User: I want to learn what makes a nanobody better against one target, a cytosolic protein from Bacillaceae (the sequence may be only one domain of it). Here are the sequences, each numbered sequentially along its own chain.

Target: MEVGTLKLFARFRNSCETNEGHGDADLRTHYYRANKDTLFVTVEGIIKKRKGTVITDSSKERGEIAADITNPFASFLIATIVTVRPFETAVDFHLSTERFSPLGNYPALKKVILELYEELDKAHTYIGAGKNAE

Starting nanobody: QVQLQESGGGLVQAGGSLRLSCAASGNIIRYFPNGWYRQAPGKERELVAGILRSGKTDYADSVKGRFTISRDNAKNTVYLQMNSLKPEDTAVYYCAVIKYGTVLDPGGPAYWGQGTQVTVSS

Predicted structure:
């Protein structure tokens, strides 16, 4: 890490993301029984309703939504919606911040992602987490 | 799939200038920190200039004051303006998209370009 690393970049412990093989079971990709277009609208709505959040880019074609978040602190959210099979659609989140905190930002970033998944799980038939999930 | 493509390298005399460009597919330049790395023969690849999503920049001491990293989000392109070039700047220059680190994984380059040769003659 320290070789070839600039000072401003040395502390990149300021993100939280989901993926299929994530070591933290809470952060494994969620899958839903819905088509991509329907799920995209729902995810966009959930993000838009979150107080202090502004969508900065939205593309149904790419299955991507990007948003600036201010609560609990300034951060940047990327949601990715990808069709795996008919009526089997994956949603992933990536949340990052440039905020300095000597105590770290990860628990707060994780909490936001879990809140988003909680809302999404209520809105659509959740069918599982990543294939490495127990 | 993410693709990064550098351009603007070449041969230049000491004291001269070059501007490197890195074009990306998709929006990854906008979403993540970006950096320019270089690798001289027999040396490890090193990050010489970086730009955060916010636009904050940082530079290696060896290039500070001579190199300027910038980004054009509308063109999905990152640049490296290199002025007052020295023979010691001779290297292959790579652009990269840098993911922020997590508690579980340190961050670092996630996607690389193919590289562009910069040669500074004395």
């Amino acid at each position: 890490m320290e070789v070839g690393t600039l000072k401003l970049f040395a502390r990149f412990r300021n993100s939280c993301e989901t993926n299929e093989g994530h070591g933290d079971a809470d952060l494994r990709t969620h899958y839903y029984r819905a088509n991509k277009d329907t799920l995209f609208v729902t995810v966009e709505g959930i993000i838009k309703k979150r107080k202090g959040t502004v969508i900065t880019d939205s593309s149904k074609e790419r299955g991507e939504i990007a948003a600036d978040i201010t609560n609990p602190f300034a951060s940047f959210l990327i949601a990715t919606i990808v069709t795996v099979r008919p009526f089997e659609t994956a949603v992933d989140f990536h949340l990052s911040t440039e905020r300095f905190s000597p105590l770290g930002n990860y628990p707060a970033l994780k909490k936001v992602i879990l809140e988003l998944y909680e809302e999404l799980d209520k809105a659509h038939t959740y069918i599982g987490a990543g294939k490495n999930a127990e | 799939q993410v693709q990064l493509q550098e351009s603007g390298g070449g041969l230049v005399q000491a004291g001269g200038s070059l501007r490197l460009s890195c074009a990306a597919s998709g929006n990854i330049i906008r979403y993540f920190p970006n950096g320019w790395y270089r690798q001289a023969p027999g040396k490890e690849r090193e990050l010489v200039a970086g730009i955060l999503r916010s636009g904050k920049t940082d530079y290696a001491d060896s290039v500070k004051g001579r190199f300027t990293i910038s980004r054009d989000n509308a063109k999905n392109t990152v640049y490296l303006q290199m002025n007052s070039l020295k023979p010691e700047d001779t290297a292959v220059y790579y652009c990269a998209v840098i993911k922020y680190g997590t508690v579980l994984d340190p961050g670092g380059p996630a996607y690389w370009g193919q590289g562009t040769q910069v040669t500074v003659s004395s």

How does the starting design sit?

Reply: All three CDRs take part. In CDR1, N27 and Y31 hydrogen-bond the target's D57, Y31 also packs on E64, A66, F76 and I78, and F32 lies on I78 and H94. In CDR2, L52 rests on the greasy L8, F9 and F12 and on E98, R53 forms a salt bridge with D68, and S54 hydrogen-bonds E98. In CDR3, Y100 and G101 run along N14 and S15, with Y100 also reaching S96 and E98. Structures and binding effects alike are computed by a structure prediction model, not measured, so whether any of these designs really binds is unknown.

User: The first round edits CDR3 with K99Y, G101W and G107I. What happens?

Reply: Before the edits, K99 only grazes E17, G101 pairs backbone to backbone with N14 and S15, and G107 has no steady contact. The triple edit ranks far worse, so the start remains the best design so far. The model can no longer place the nanobody with confidence. One likely reason is size: tryptophan is bulky where glycine ran close to the target. The three edits came together, though, so none can be blamed alone.

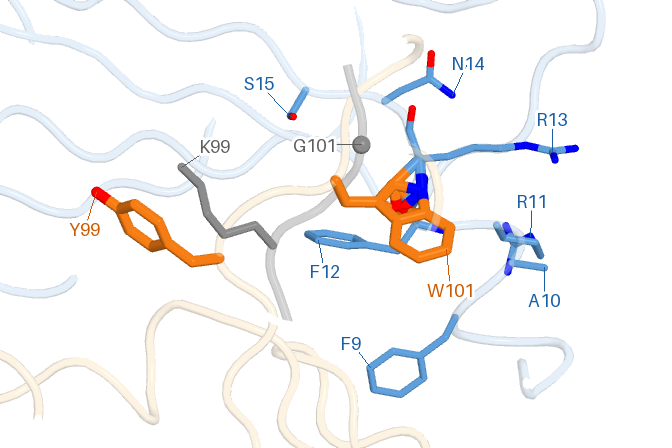
K99Y and G101W, with the old side chains in gray, the new ones in orange and target residues F9 to S15 in blue. Only one of the repeated predictions is pictured each time, with dashes for its possible hydrogen bonds; the discussion ignores those that don't recur across predictions.

User: Next, a single edit in CDR2: L52R. What did the leucine do?

Reply: L52 packs on the target's L8, F9, F12 and E98. With arginine there, the design is expected to be a far weaker binder, and it isn't kept. No reliable placement is left to read contacts from. The likely problem is a charged side chain replacing a greasy one against L8, F9 and F12.

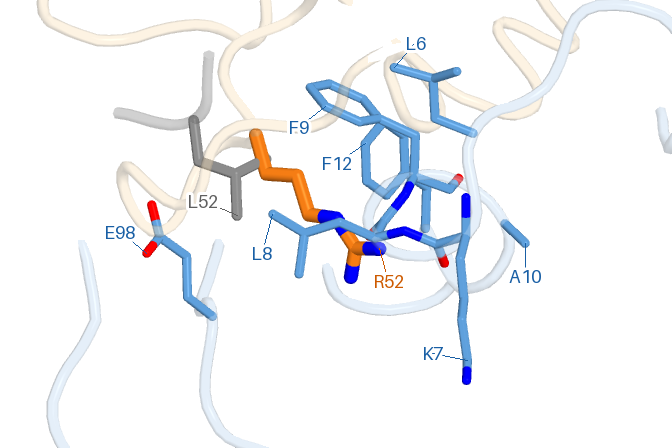
L52R, laid onto the earlier design's pose, near target residues L6 to A10, F12 and E98.

User: The next round has L52R again, now with K56G in CDR2 and Y100D in CDR3. Does the company matter?

Reply: K56 only brushes L8 and E98, while Y100 contacts S15, S96 and E98. This time predicted binding is improved, and all three edits are carried forward. The nanobody shifts on the target: R52 now packs on E98, G56 touches nothing steadily, and D100 forms a salt bridge with R13 and hydrogen bonds with S15 and the backbone of N14. Opposite charges at D100 and R13 may help, but the trio can't be separated. What is clear is that R52 does badly alone and is tolerated in this company.

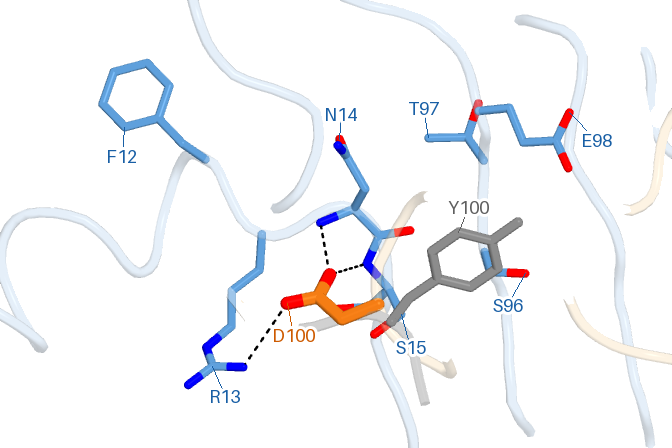
Y100D beside target residues F12 to S15 and S96 to E98.

User: From there, Y31W, R52Y and S54P. What is at stake?

Reply: Y31 hydrogen-bonds D57 and E64 and packs on A66, F76 and I78; R52 packs on E98, and S54 hydrogen-bonds E98. The variant ranks far lower, so the best design so far is unchanged. Its pose can't be trusted, so no new contacts can be named. Tryptophan keeps an aromatic ring but lacks tyrosine's hydroxyl, and proline lacks serine's, so lost polar contacts are a plausible cause, shared among three edits.

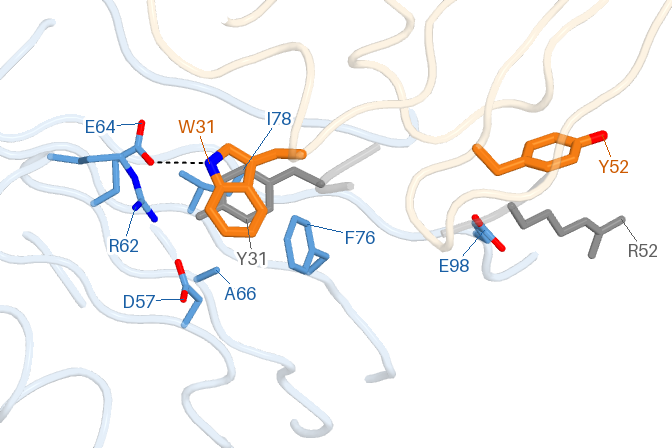
Y31W and R52Y, with target residues D57, R62, E64, A66, F76, I78 and E98.

User: Now one edit late in CDR3: D105P. Does D105 do anything?

Reply: It hydrogen-bonds N14. Even so, the proline version outperforms its parent in silico and becomes the best design so far. P105 makes no steady contact, the pose shifts, and D100 loses its salt bridge with R13. On paper the interface has only lost contacts, so they don't explain the gain.

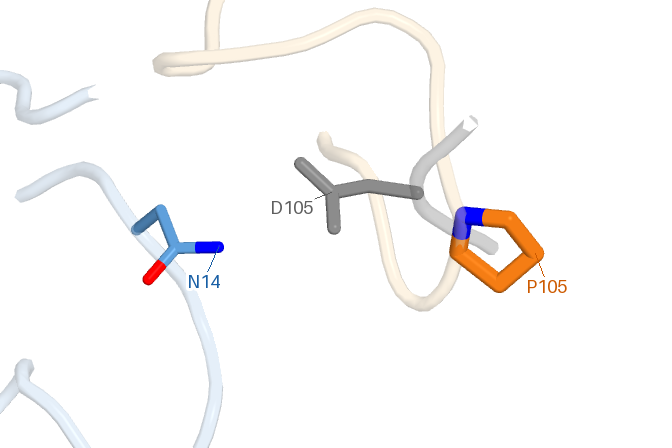
D105P, with target residue N14.

User: Then R30Q and Y31Q in CDR1, with P106D in CDR3?

Reply: R30 forms a salt bridge with D57, though it also sits near the like-charged R62. Y31 hydrogen-bonds D57 and packs on A66, F76 and I78, and P106 merely grazes F12 and R13. Predicted binding is sharply reduced, and the edits are dropped. Q30 and D106 find no steady contact, Q31 keeps only F76 and I78, and D100 loses its hydrogen bond to S15. Glutamine has neither arginine's charge nor tyrosine's ring, which probably costs CDR1 its grip, although the edits aren't separated.

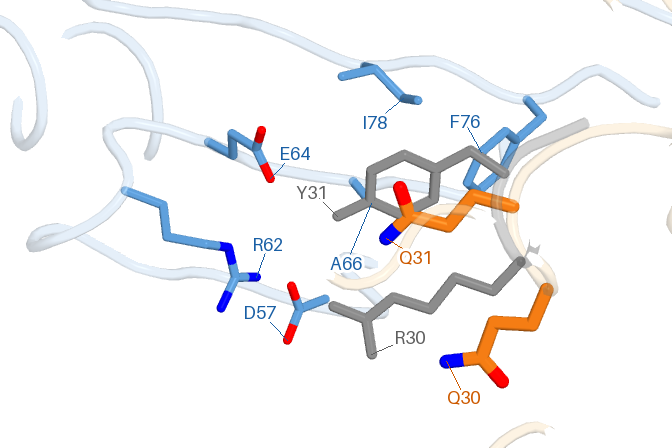
R30Q and Y31Q, with target residues D57, R62, E64, A66, F76 and I78.

User: What about S54R, T102P and P106L together?

Reply: S54 hydrogen-bonds E98 through both its backbone and its side chain, while T102 and P106 make only glancing contact. The combination ranks far worse and is rejected. None of the three new residues holds the target steadily. The pose shifts, and although D100 regains its salt bridge with R13, R30 loses D57 and R52 loses E98. Arginine's charge could in principle suit E98, but it is much larger than serine, and size may be the trouble.

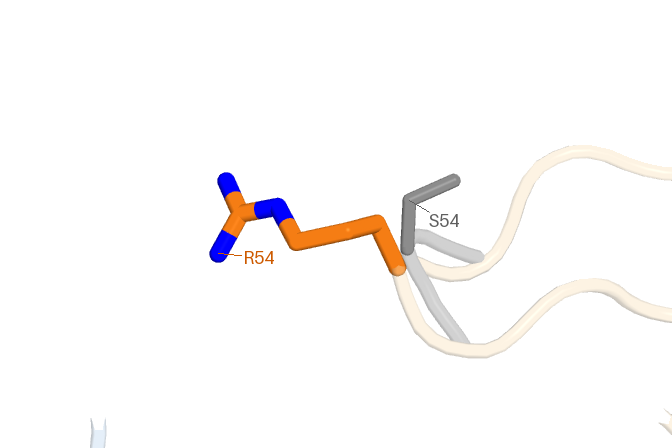
S54R, with the old binder laid onto the new pose; no target residue is close enough to be drawn.

User: The next round is N27P, R30A and R52N. Which contacts does that put at risk?

Reply: Mainly R30's salt bridge with D57 and R52's packing on E98; N27 just brushes R62 and E64. The variant is expected to be a much weaker binder, so the best design so far stands. No dependable pose remains. Alanine can't pair with D57's charge, which may contribute, but the round doesn't isolate it.

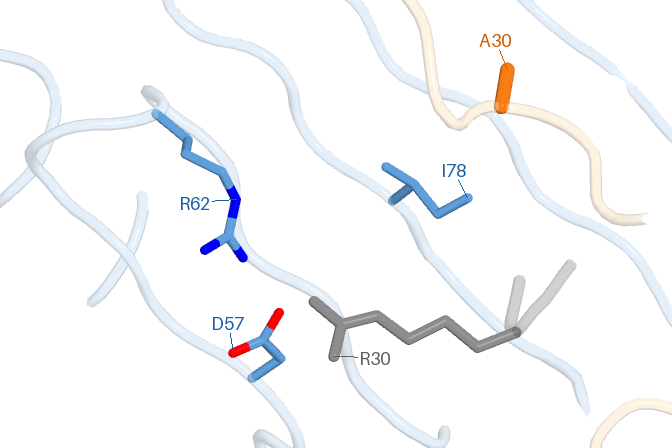
R30A, laid onto the earlier design's pose, with target residues D57, R62 and I78.

User: And N27Y, R53Y and G101T?

Reply: R53 has the most to lose here, with its salt bridge to D68 and its packing on F76. N27 and G101 make only slight contacts. Once more the variant underperforms badly in silico and isn't adopted, with no confident placement. Tyrosine could still offer F76 a ring, but not D68 a positive charge. Whether that decided the result can't be told from three edits at once.

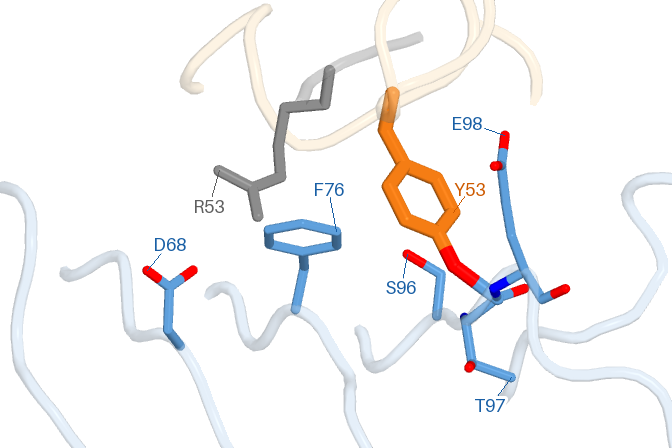
R53Y, with target residues D68, F76 and S96 to E98.

User: Then let's take R53 by itself: R53F.

Reply: The same two contacts are in play, D68 and F76. This single edit ranks far worse, and R53 stays. The model finds no pose it can stand behind. Phenylalanine is aromatic but uncharged, so the missing partner for D68 is the likeliest reason, and here no other edit shares the blame.

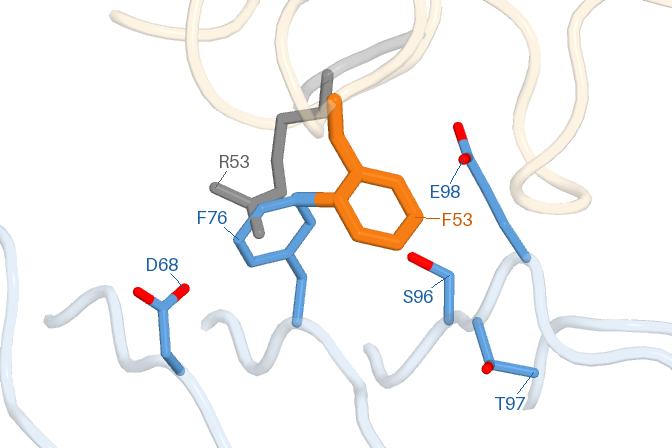
R53F, with target residues D68, F76 and S96 to E98.

User: Next come R52L, G56K and D100Y. Aren't those the starting residues?

Reply: Yes, all three return, now alongside P105. Beforehand, R52 packs on E98, G56 touches nothing steadily, and D100 hydrogen-bonds S15 and the backbone of N14. The reversal ranks worse, plainly but not drastically, so R52, G56 and D100 remain. L52 regains L8 and F9, P33 and L47 regain F9, and Y100 keeps its backbone hydrogen bond to S15. More greasy contact doesn't bring a better rank; losing D100's polar contacts may matter, though the trio again moves as a group.

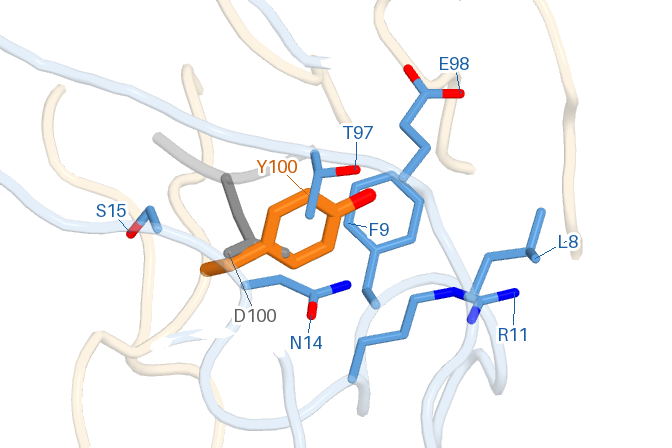
D100Y, with target residues L8, F9, R11, N14, S15, T97 and E98.

User: How about R53W, S54G and P109V?

Reply: R53 holds D68 and F76, S54 hydrogen-bonds E98, and P109 has no steady contact. Predicted binding falls steeply, and nothing is carried forward. The pose is no longer reliable. Tryptophan has no charge for D68 and glycine no hydroxyl for E98, so either loss could contribute.

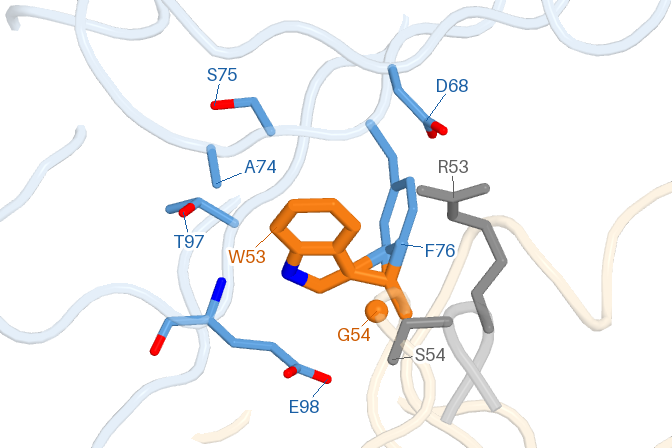
R53W and S54G, with target residues D68, A74 to F76, T97 and E98.

User: Then Y31R with P105G and P109V?

Reply: Y31 hydrogen-bonds D57 and packs on A66, F76 and I78; neither proline holds the target steadily. The variant ranks far lower and is set aside, again without a credible pose. Arginine could attract D57, but it gives up the aromatic ring among A66, F76 and I78. That is a reasonable suspicion, not an isolated cause.

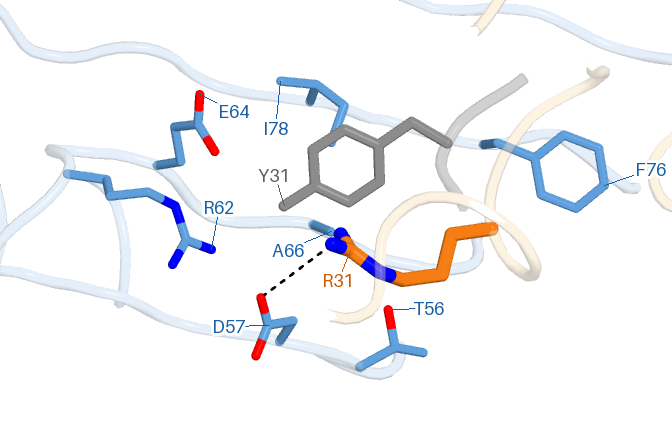
Y31R, with target residues T56, D57, R62, E64, A66, F76 and I78.

User: P106L appeared earlier in a group. What does it do alone?

Reply: P106 only skims F12 and R13. Swapping it leaves predicted binding essentially unchanged, so the best design so far keeps its proline. L106 makes no steady contact, which fits a position that contributes little. It also suggests that the earlier group's large loss came from S54R, T102P or the combination.

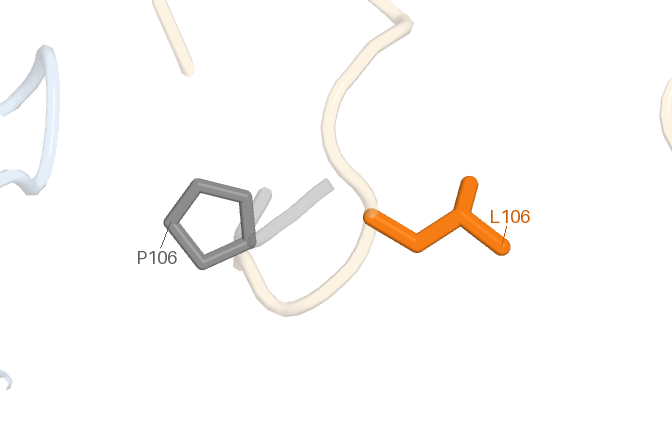
P106L, with the old binder laid onto the new pose; no target residue is close enough to be drawn.

User: Back to CDR1 with F32H. What does F32 touch?

Reply: It packs on I78 and H94. The histidine version ranks better and becomes the best design so far. H32 keeps H94 but gives up I78, while neighboring Y31 gains packing on E64. Histidine is still aromatic but more polar, which may suit this spot; the contacts explain the gain only in part.

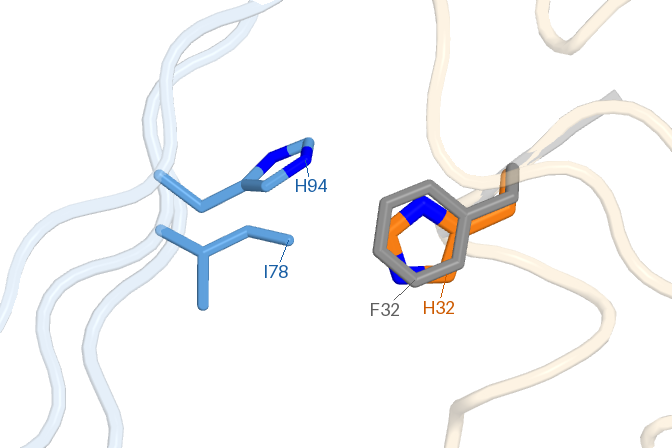
F32H, with target residues I78 and H94.

User: On that background, N27Y, S54K and T102N?

Reply: N27 now hydrogen-bonds E64, S54 hydrogen-bonds E98, and T102 has no steady contact. The trio is expected to be a far weaker binder and is not kept. Y27 holds nothing, K54 scarcely meets E98, N102 makes only faint contacts, and R53 loses its backbone hydrogen bond to E98. Lysine's opposite charge evidently doesn't make up for the small serine's hydrogen bonds, though the edits remain entangled.

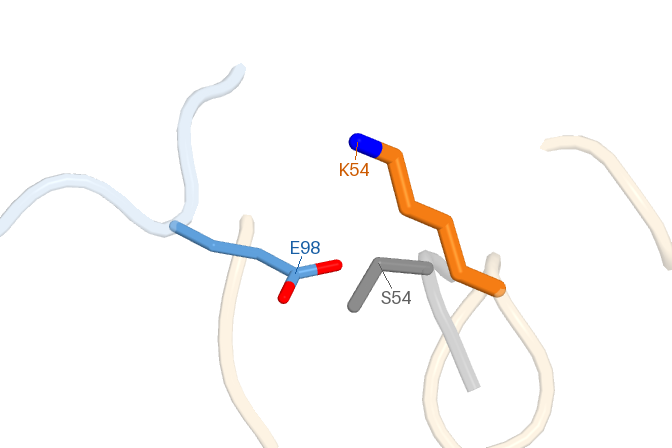
S54K, with target residue E98.

User: And R53W alone?

Reply: R53 has its salt bridge with D68, packing on F76 and a backbone hydrogen bond to E98. Tryptophan ranks far worse, so arginine stays. No trustworthy pose survives. As with phenylalanine, a large ring seems unable to replace the charge facing D68.

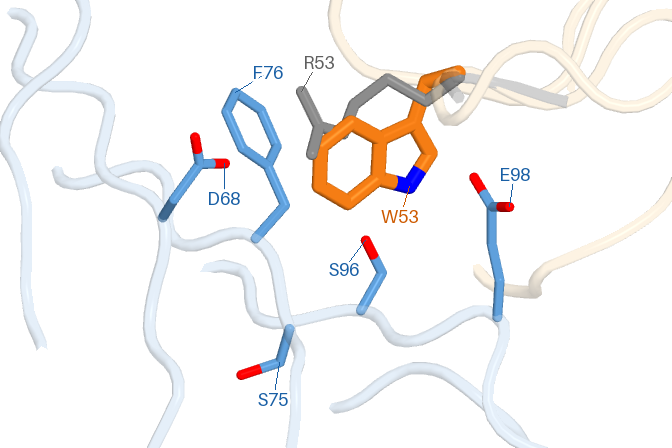
R53W, laid onto the earlier design's pose, with target residues D68, S75, F76, S96 and E98.

User: Now I98W, T102R and L104G, all in CDR3. Do the old residues touch the target?

Reply: None does so steadily. The triple edit nevertheless ranks higher, and all three are carried forward. R102 packs on N14, while W98 and G104 still make no steady contact. D100 loses its hydrogen bonds to S15, and R30 no longer crowds the like-charged R62. The contacts don't clearly explain the improvement, and no single edit can claim it.

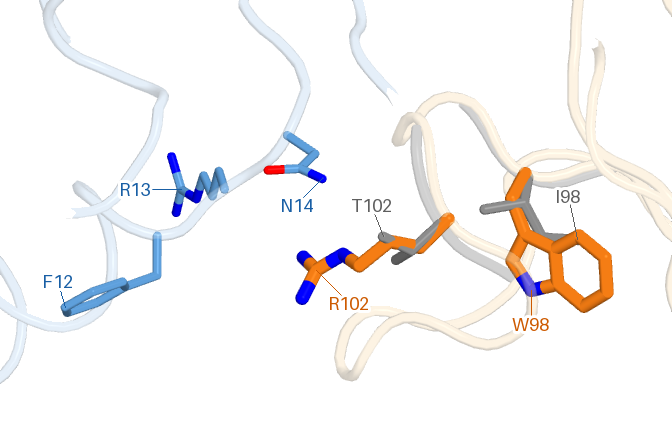
I98W and T102R, with target residues F12, R13 and N14.

User: So which design is the overall best?

Reply: This one, carrying F32H, L52R, K56G, I98W, Y100D, T102R, L104G and D105P. It ranks far better than the start, with a confidently predicted interface.

Final nanobody: QVQLQESGGGLVQAGGSLRLSCAASGNIIRYHPNGWYRQAPGKERELVAGIRRSGGTDYADSVKGRFTISRDNAKNTVYLQMNSLKPEDTAVYYCAVWKDGRVGPPGGPAYWGQGTQVTVSS

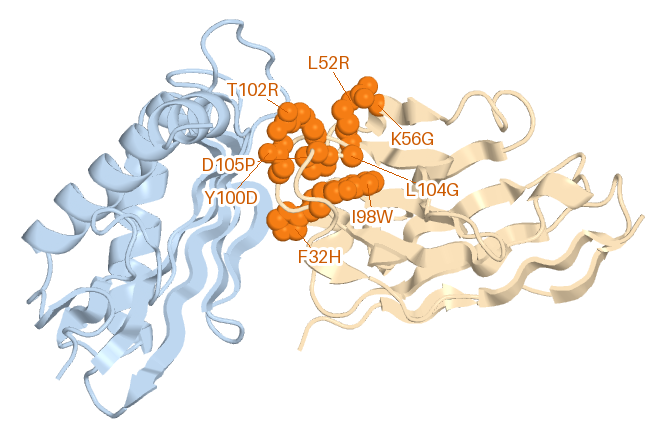
The whole final complex, with the target in pale blue, the nanobody in pale orange and the side chains that differ from the start as orange spheres.

User: What does this target want from a binder?

Reply: The predictions favor a polar, charge-matched interface around one aromatic anchor. The firmest lesson is position 53: keep arginine, which pairs with D68 and packs on F76. Phenylalanine and tryptophan each fail there alone, and tyrosine fails in a group.

Position 31 favors tyrosine, whose ring sits among A66, F76 and I78 while it hydrogen-bonds D57 and E64. Position 54 favors small, polar serine against E98. Every replacement tried at either ranks far worse, but always alongside other edits. The same doubt applies to R30, which pairs with D57, and to N27, which hydrogen-bonds E64.

At 32, histidine beats phenylalanine on its own. In CDR3, aspartate at 100 meets N14, but its benefit is tied to R52 and G56; R52 alone hurts the starting design. K99 pairs with E17 in the final model, and R102 packs on N14, though neither is tested alone. Proline at 105 helps without touching the target, and 106 tolerates leucine.

What to avoid, then, is trading R53's charge for a ring, and, with less certainty, putting bulk at 54 or 101 or removing the charge at 30. Nor should contacts simply be counted: some edits rank better while losing them.